# Mutating a minibinder against a bacterial VOC domain protein

The target was a bacterial protein containing a VOC (vicinal oxygen chelate) domain; the sequence shown may cover only one domain.

Target sequence: MIAHAHLHVSDYEASKAFYTKVLATLGYTNNMEFGQAAGFFDGKNTDLWVLKEDVVPTHLAFEAKSKEEVRAFYETALAEGATDNGGPGYREDYWAGYYAAFFIDPDGHNIEAAYWDYEKAGEIGPE

Starting binder, a helical design of 73 residues: SAEFLAELKRLINAGVKAVEDGDEEAKDDAFYDLFYLIQDYSGDDGMKNAKKIKDMLKEEGLFDDFYDFMFHQ

Predicted complex (target, then binder):
Amino acid sequence: MIAHAHLHVSDYEASKAFYTKVLATLGYTNNMEFGQAAGFFDGKNTDLWVLKEDVVPTHLAFEAKSKEEVRAFYETALAEGATDNGGPGYREDYWAGYYAAFFIDPDGHNIEAAYWDYEKAGEIGPE
Amino acid sequence: SAEFLAELKRLINAGVKAVEDGDEEAKDDAFYDLFYLIQDYSGDDGMKNAKKIKDMLKEEGLFDDFYDFMFHQ
Repeated sequence: MIAHAHLHVSDYEASKAFYTKVLATLGYTNNMEFGQAAGFFDGKNTDLWVLKEDVVPTHLAFEAKSKEEVRAFYETALAEGATDNGGPGYREDYWAGYYAAFFIDPDGHNIEAAYWDYEKAGEIGPE
Repeated sequence: SAEFLAELKRLINAGVKAVEDGDEEAKDDAFYDLFYLIQDYSGDDGMKNAKKIKDMLKEEGLFDDFYDFMFHQ
């Protein structure tokens, strides 16, 4: 869950369409729009807003509920024209059981989806 | 609806004043109250109800204040 974030984009309609498709893989819906600000609902709150503003490339990470969501997020983003920045896989150097994928969006933002595989983390312990 | 509009106007004006005064606590209070008011009103038909909110605020001359408070703070 992302605690209230704004993602600044240069082409509002294109980015709204892009994120509507990509974030749907994580269970988000585009549930509100005010001017050139699109709200995305995660099932509890509309905490993510994609809005037309001057862009400063940033990093934004989303929590995924499974490895399958991480893969779908990544594959959908690349199909919609994003640039690869790290395919789905475990990131053992970060934390045991950390499964993530990354892409660069049309404005240069580094976008990540990550899943904590607690069963895998337990297997990695003394073994 | 009239009660919703009155509360909407009150919170926007409180937010604008909090920004002018540099009052971070009042700004946070107005911001979260306004977000939850809009989210509760929007319900299951968020796009249609957001349009209603936009139309109400434009009629009252408050949409720009609302937008700047919500998205530029």

The site lay mostly on the target's β-strands, which presented hydrophobic Met32, Phe34, Ala37, Trp49 and Leu51 among polar neighbours. Its loops added residues including His4, Asn45, Thr46 and Glu53. All structures and binding outcomes described here were computed, not measured.

Each mutant was made from, and compared with, the baseline: the best design up to that point. Mutated positions always belong to the binder.

## Ala50→Lys

Ala50, in helix 3, rested against target Met32 and Phe34. Lysine reduced predicted binding. The mutant could not be placed reliably, possibly because a long, charged side chain did not fit against this hydrophobic pair.

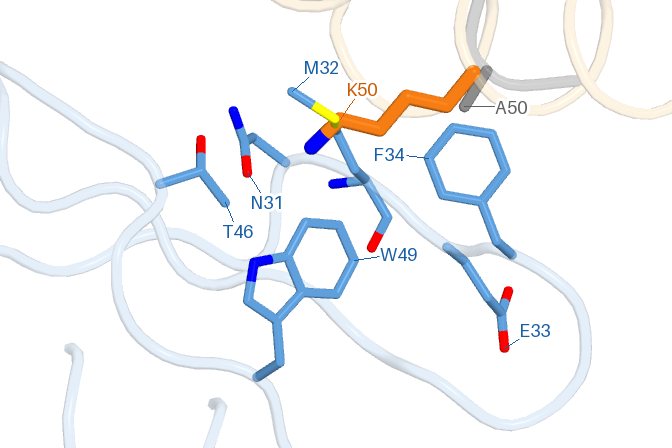
Ala50→Lys overlaid on the baseline pose near target Met32 and Phe34, with the old side chain gray, the new one orange and target residues blue. Here and below, any dashes link polar atoms that lie close in one sampled model; the discussion ignores those that don't recur across predictions.

## Asp55→Asn

Asp55, also in helix 3, had no consistent contact with the target. Predicted binding was unchanged with asparagine. The amide found no partner either, suggesting that this charge mattered little.

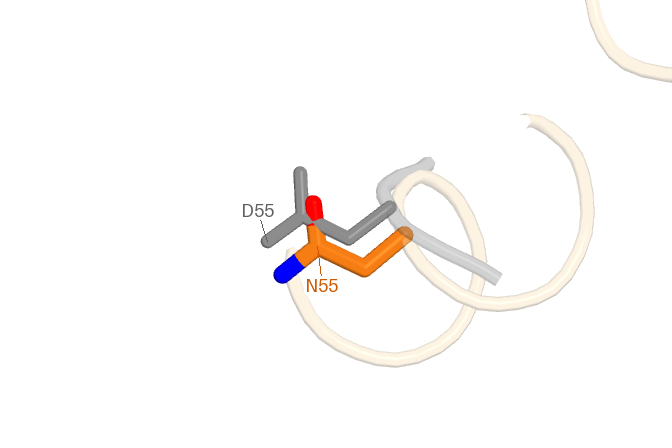
Asp55→Asn, with no target residue close enough to draw.

## Tyr67→Thr

Tyr67, in helix 4, lay against target Ala37. The threonine mutant came out behind in the prediction. It had no dependable binding pose; a short side chain probably could not cover the surface that the ring had reached.

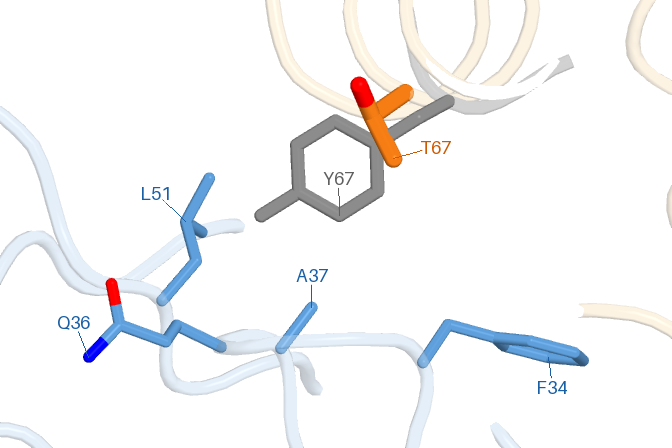
Tyr67→Thr with target Phe34, Gln36, Ala37 and Leu51.

## Ala30→Ile

Ala30, in helix 2, made no lasting target contact. Isoleucine left predicted binding about the same. It too stayed off the interface, and the binder apparently tolerated the added bulk.

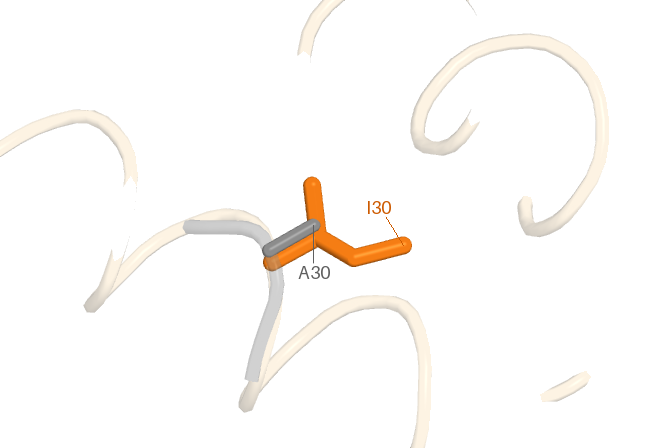
Ala30→Ile, with no target residue in range.

## Ser42→Ala

Ser42, in helix 2, only grazed target Met32. Alanine improved predicted binding, and this mutant became the baseline. Ala42 settled against that methionine, and binder Tyr32 gained contact with target Ala3, although binder His72 lost its hydrogen bond to target Glu53. Removing a hydroxyl likely suited the nonpolar neighbour, and alanine also favors helices more than serine does.

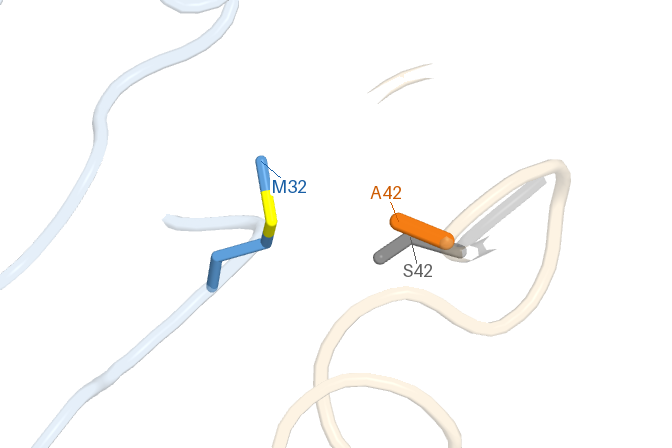
Ser42→Ala beside target Met32.

## Ala50→Leu

Leucine replaced the small side chain of Ala50, which still met target Met32 and Phe34. Predicted binding was greatly reduced. No reliable complex emerged. Since leucine is hydrophobic, the result pointed to limited room here, whatever the charge.

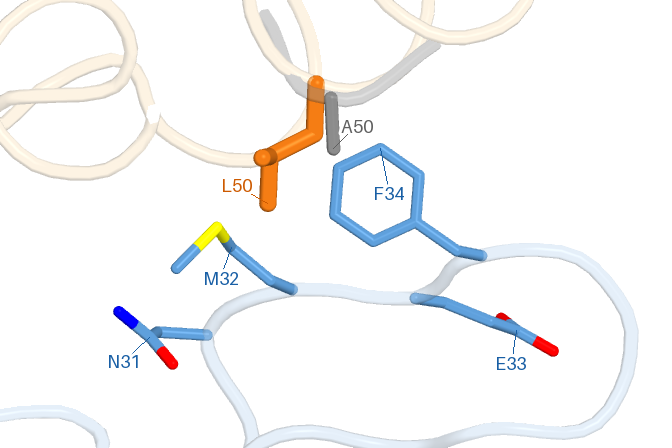
Ala50→Leu overlaid on the baseline pose near target Met32 and Phe34.

## Phe35→Ile

In the baseline, Phe35 of helix 2 leaned on target Thr46. Isoleucine came out far behind in the prediction. It contacted target Trp49 instead, binder Gln39 traded its hydrogen bond to target Asn45 for bonds to Thr46 and the Lys44 backbone, and binder Phe71 lost contact with target Phe34. A side chain branched at its β-carbon may have shifted how the helix sat.

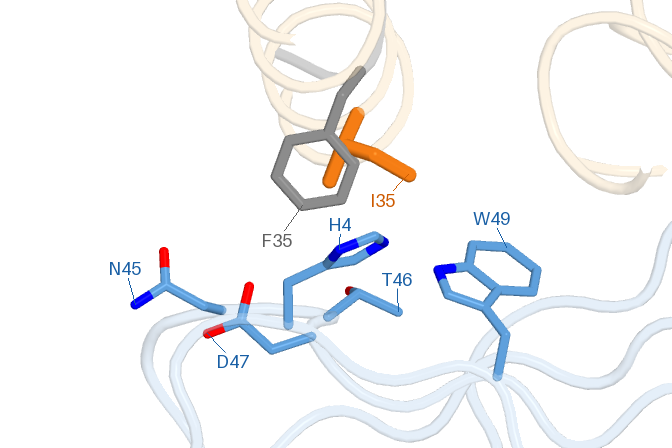
Phe35→Ile with target His4, Thr46 and Trp49.

## Phe35→Tyr

This mutation added a hydroxyl to the ring touching target Thr46. Predicted binding was essentially unchanged, so phenylalanine stayed. Tyr35 met target His4 and hydrogen-bonded to target Asp47 and the Thr46 backbone. Binder His72 regained its bond to target Glu53, while binder Gln39 lost its bond to target Asn45. The new hydrogen bonds perhaps only repaid the cost of displacing water.

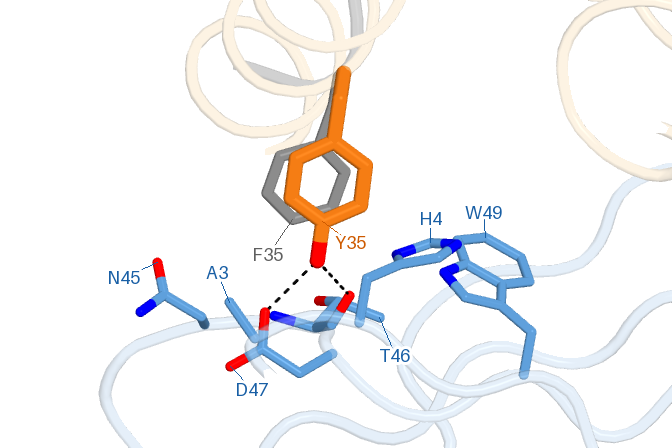
Phe35→Tyr with target His4, Thr46 and Asp47.

## Met47→Ser

Met47, in helix 3, stretched along target Asn30, Asn31, Met32 and Glu33, and shared a backbone-to-backbone hydrogen bond with Asn31. With serine, predicted binding was sharply reduced. The binder's placement became uncertain, plausibly because serine was too short to cover this strand.

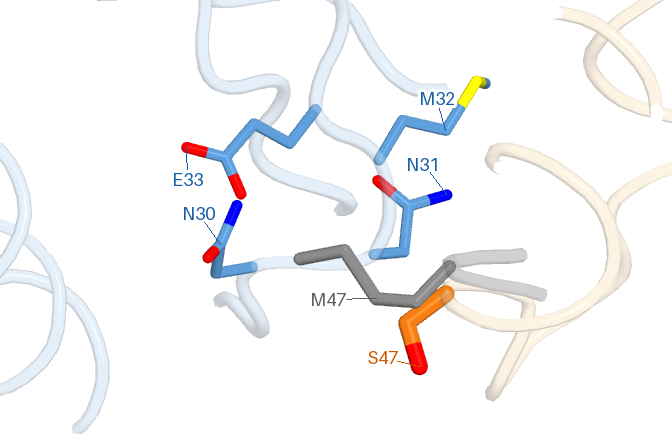
Met47→Ser alongside target Asn30 through Glu33.

## Met47→Asn

Asparagine replaced the same methionine along target Asn30 through Glu33. The prediction put this mutant behind the baseline. Asn47 kept the backbone bond and contact with target Asn31 and Met32, and added hydrogen bonds to the target backbone at Asn30 and Met32. Binder Tyr32 left target Ala3. The polar bonds apparently could not replace methionine's broader packing.

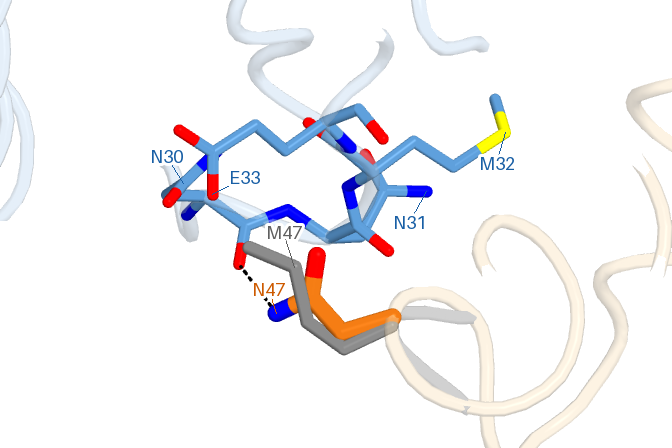
Met47→Asn alongside target Asn30 through Glu33.

## Phe71→Leu

Phe71, in helix 4, nestled among target His6, Phe34, Ala37, Trp49 and Leu51. Leucine greatly reduced predicted binding. No trustworthy pose was obtained, which suggested that this patch needed a large, flat ring as well as hydrophobicity.

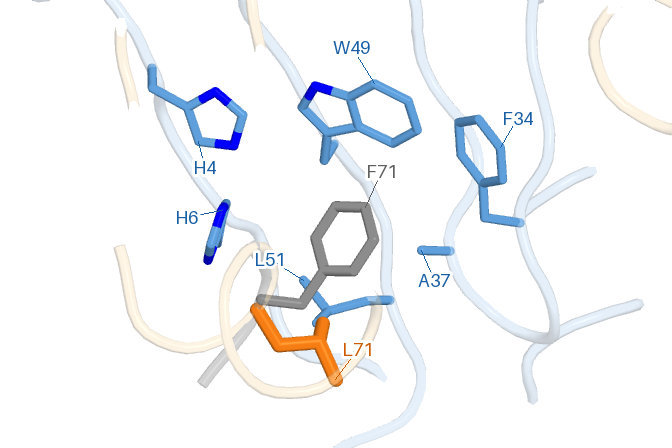
Phe71→Leu overlaid on the baseline pose among target His6, Phe34, Ala37, Trp49 and Leu51.

## Phe66→Met

Phe66, in helix 4, touched target Phe34. The methionine mutant came out level in the prediction and was not kept. Met66 preserved that contact, and binder Phe35 gained one with target His4. Here a flexible nonpolar chain seemed able to stand in for a ring.

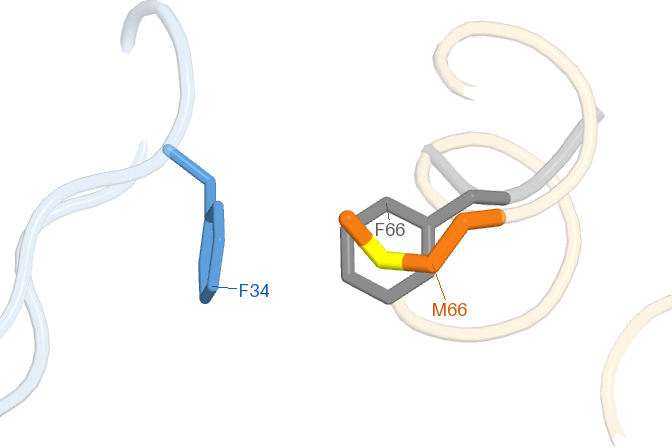
Phe66→Met beside target Phe34.

## Tyr67→Asp

Aspartate took the place of the tyrosine covering target Ala37. Predicted binding was strongly reduced. The complex could not be modelled with confidence; beyond losing the ring, the mutant probably paid for bringing a charge toward a nonpolar surface.

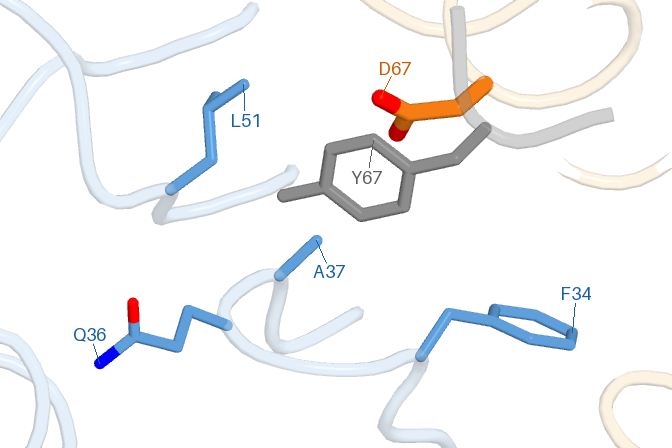
Tyr67→Asp with target Phe34, Gln36, Ala37 and Leu51.

## Phe35→Asp

Aspartate replaced the phenylalanine resting on target Thr46. This mutant came out ahead in the prediction and became the baseline, with Ser42→Ala retained. Asp35 lay against target His4, though also near the like charge of target Asp47. Binder Gln39 gained packing with target Thr46 but lost its bond to Asn45, and binder Tyr32 left target Ala3. A favorable pairing with histidine may have outweighed the repulsion, but the contacts did not clearly explain the gain.

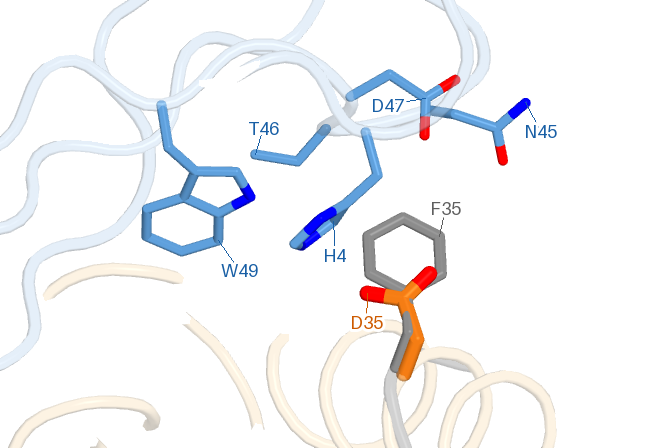
Phe35→Asp with target His4, Thr46 and Asp47.

## Ala50→Ile

Isoleucine was placed where Ala50 met target Met32 and Phe34. The mutant fell far behind in the prediction. Ile50 kept both contacts, and binder Tyr32 and Lys54 packed against target Ala3 and Phe34, respectively, but binder Ala42 lost target Met32. The extra bulk may have wedged part of the interface apart.

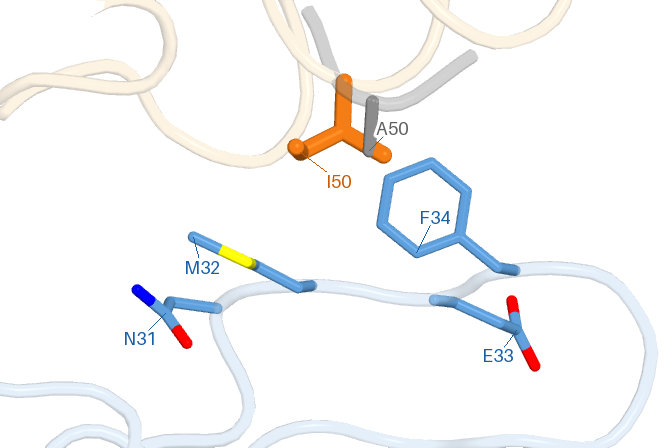
Ala50→Ile near target Met32 and Phe34.

## Ile53→Leu

Ile53, in helix 3, bore on target Phe34. Predicted binding was reduced with its isomer, leucine. Leu53 touched the same ring, so the contacts offered no explanation; a subtler difference in fit was possible.

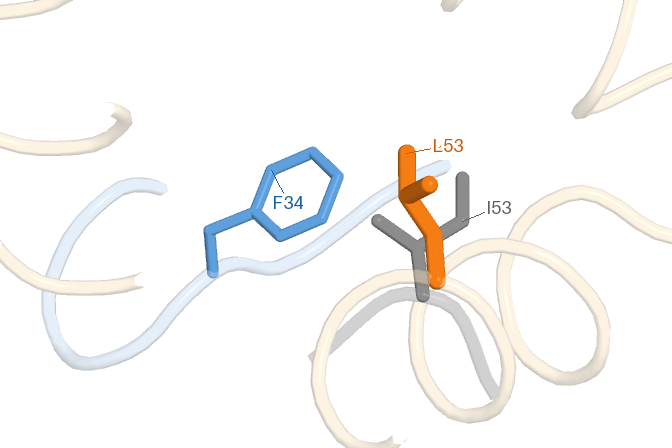
Ile53→Leu beside target Phe34.

## Ile38→Leu

Ile38 reached target Phe34 from helix 2. Changing it to leucine reduced predicted binding by a large margin. Leu38 lost the ring and only brushed target Met32, suggesting that the position of the side chain's branch determined the fit.

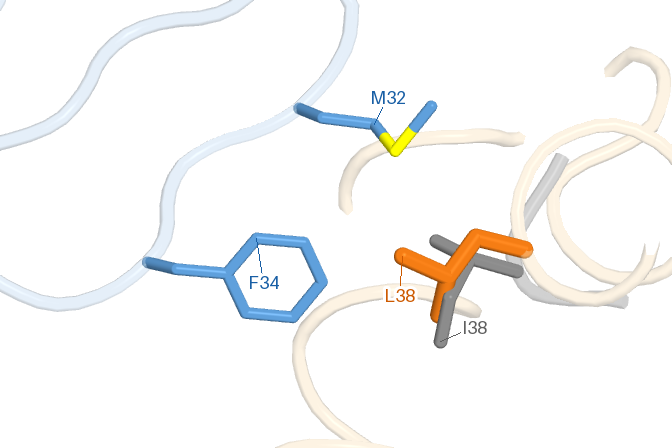
Ile38→Leu with target Met32 and Phe34.

## Lys54→Thr

Lys54, in helix 3, made only glancing contact with target Phe34. Threonine greatly improved predicted binding and was carried forward. Thr54 merely skimmed target Glu33 and Phe34, while binder Gln39 gained contact with target Met32. A shorter side chain may have let the binder seat better, though these small contact changes did not account for so large an effect.

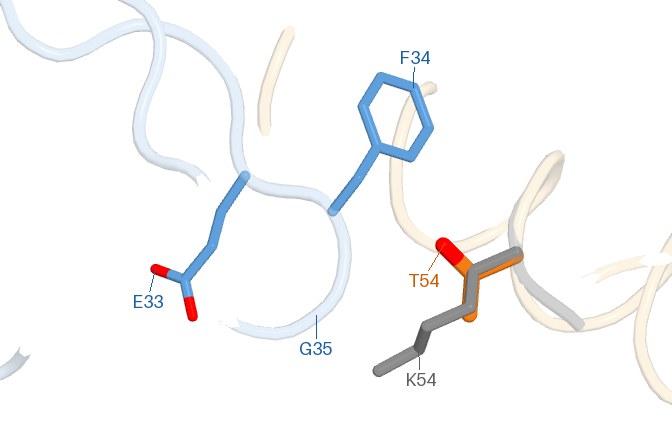
Lys54→Thr with target Glu33, Phe34 and Gly35.

## Phe35→Asp + Ser42→Ala + Lys54→Thr

The highest-ranked variant carried these three mutations and came out far ahead of the start in the prediction.

Final sequence: SAEFLAELKRLINAGVKAVEDGDEEAKDDAFYDLDYLIQDYAGDDGMKNAKKITDMLKEEGLFDDFYDFMFHQ

Its interface was modelled with confidence. In that model, binder Asp35 hydrogen-bonded to target His4, and binder His72 to target Glu53. Binder Gln39 and Tyr67 bonded to the target backbone at Thr46 and Gln36, respectively.

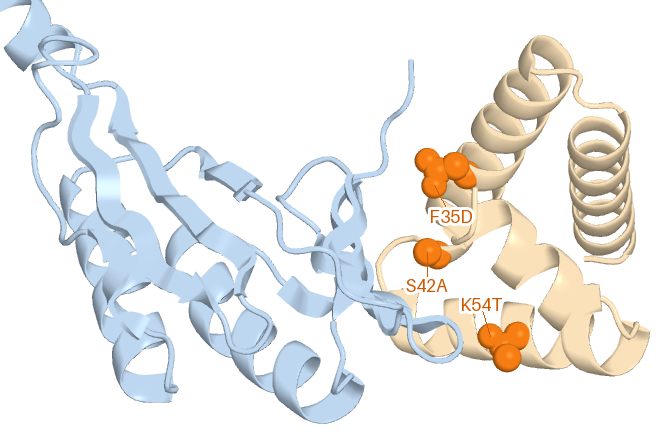
The final complex, with the target pale blue, the binder pale orange and the side chains that differ from the start as orange spheres.

## What this target wants from a binder

The predictions favored a closely fitted hydrophobic cradle around target Phe34, formed by binder Ile38, Ala50, Ile53, Phe63, Phe66, Tyr67 and Phe71. They preferred isoleucine to leucine at binder positions 38 and 53, aromatic rings at 67 and 71, and methionine at 47 along the target strand. Position 66 accepted either phenylalanine or methionine.

Small side chains were favored elsewhere on the binder: alanine at 42 and 50 against target Met32, and threonine over lysine at 54. At binder position 35, near target His4, aspartate did best, the two aromatic residues were comparable, and isoleucine did poorly.

The predictions argued against enlarging binder Ala50, shrinking Phe71, or replacing Met47 or Tyr67 with short polar residues. Additional hydrogen bonds alone did not guarantee better predicted binding, and mutations away from the interface, at binder positions 30 and 55, made little difference.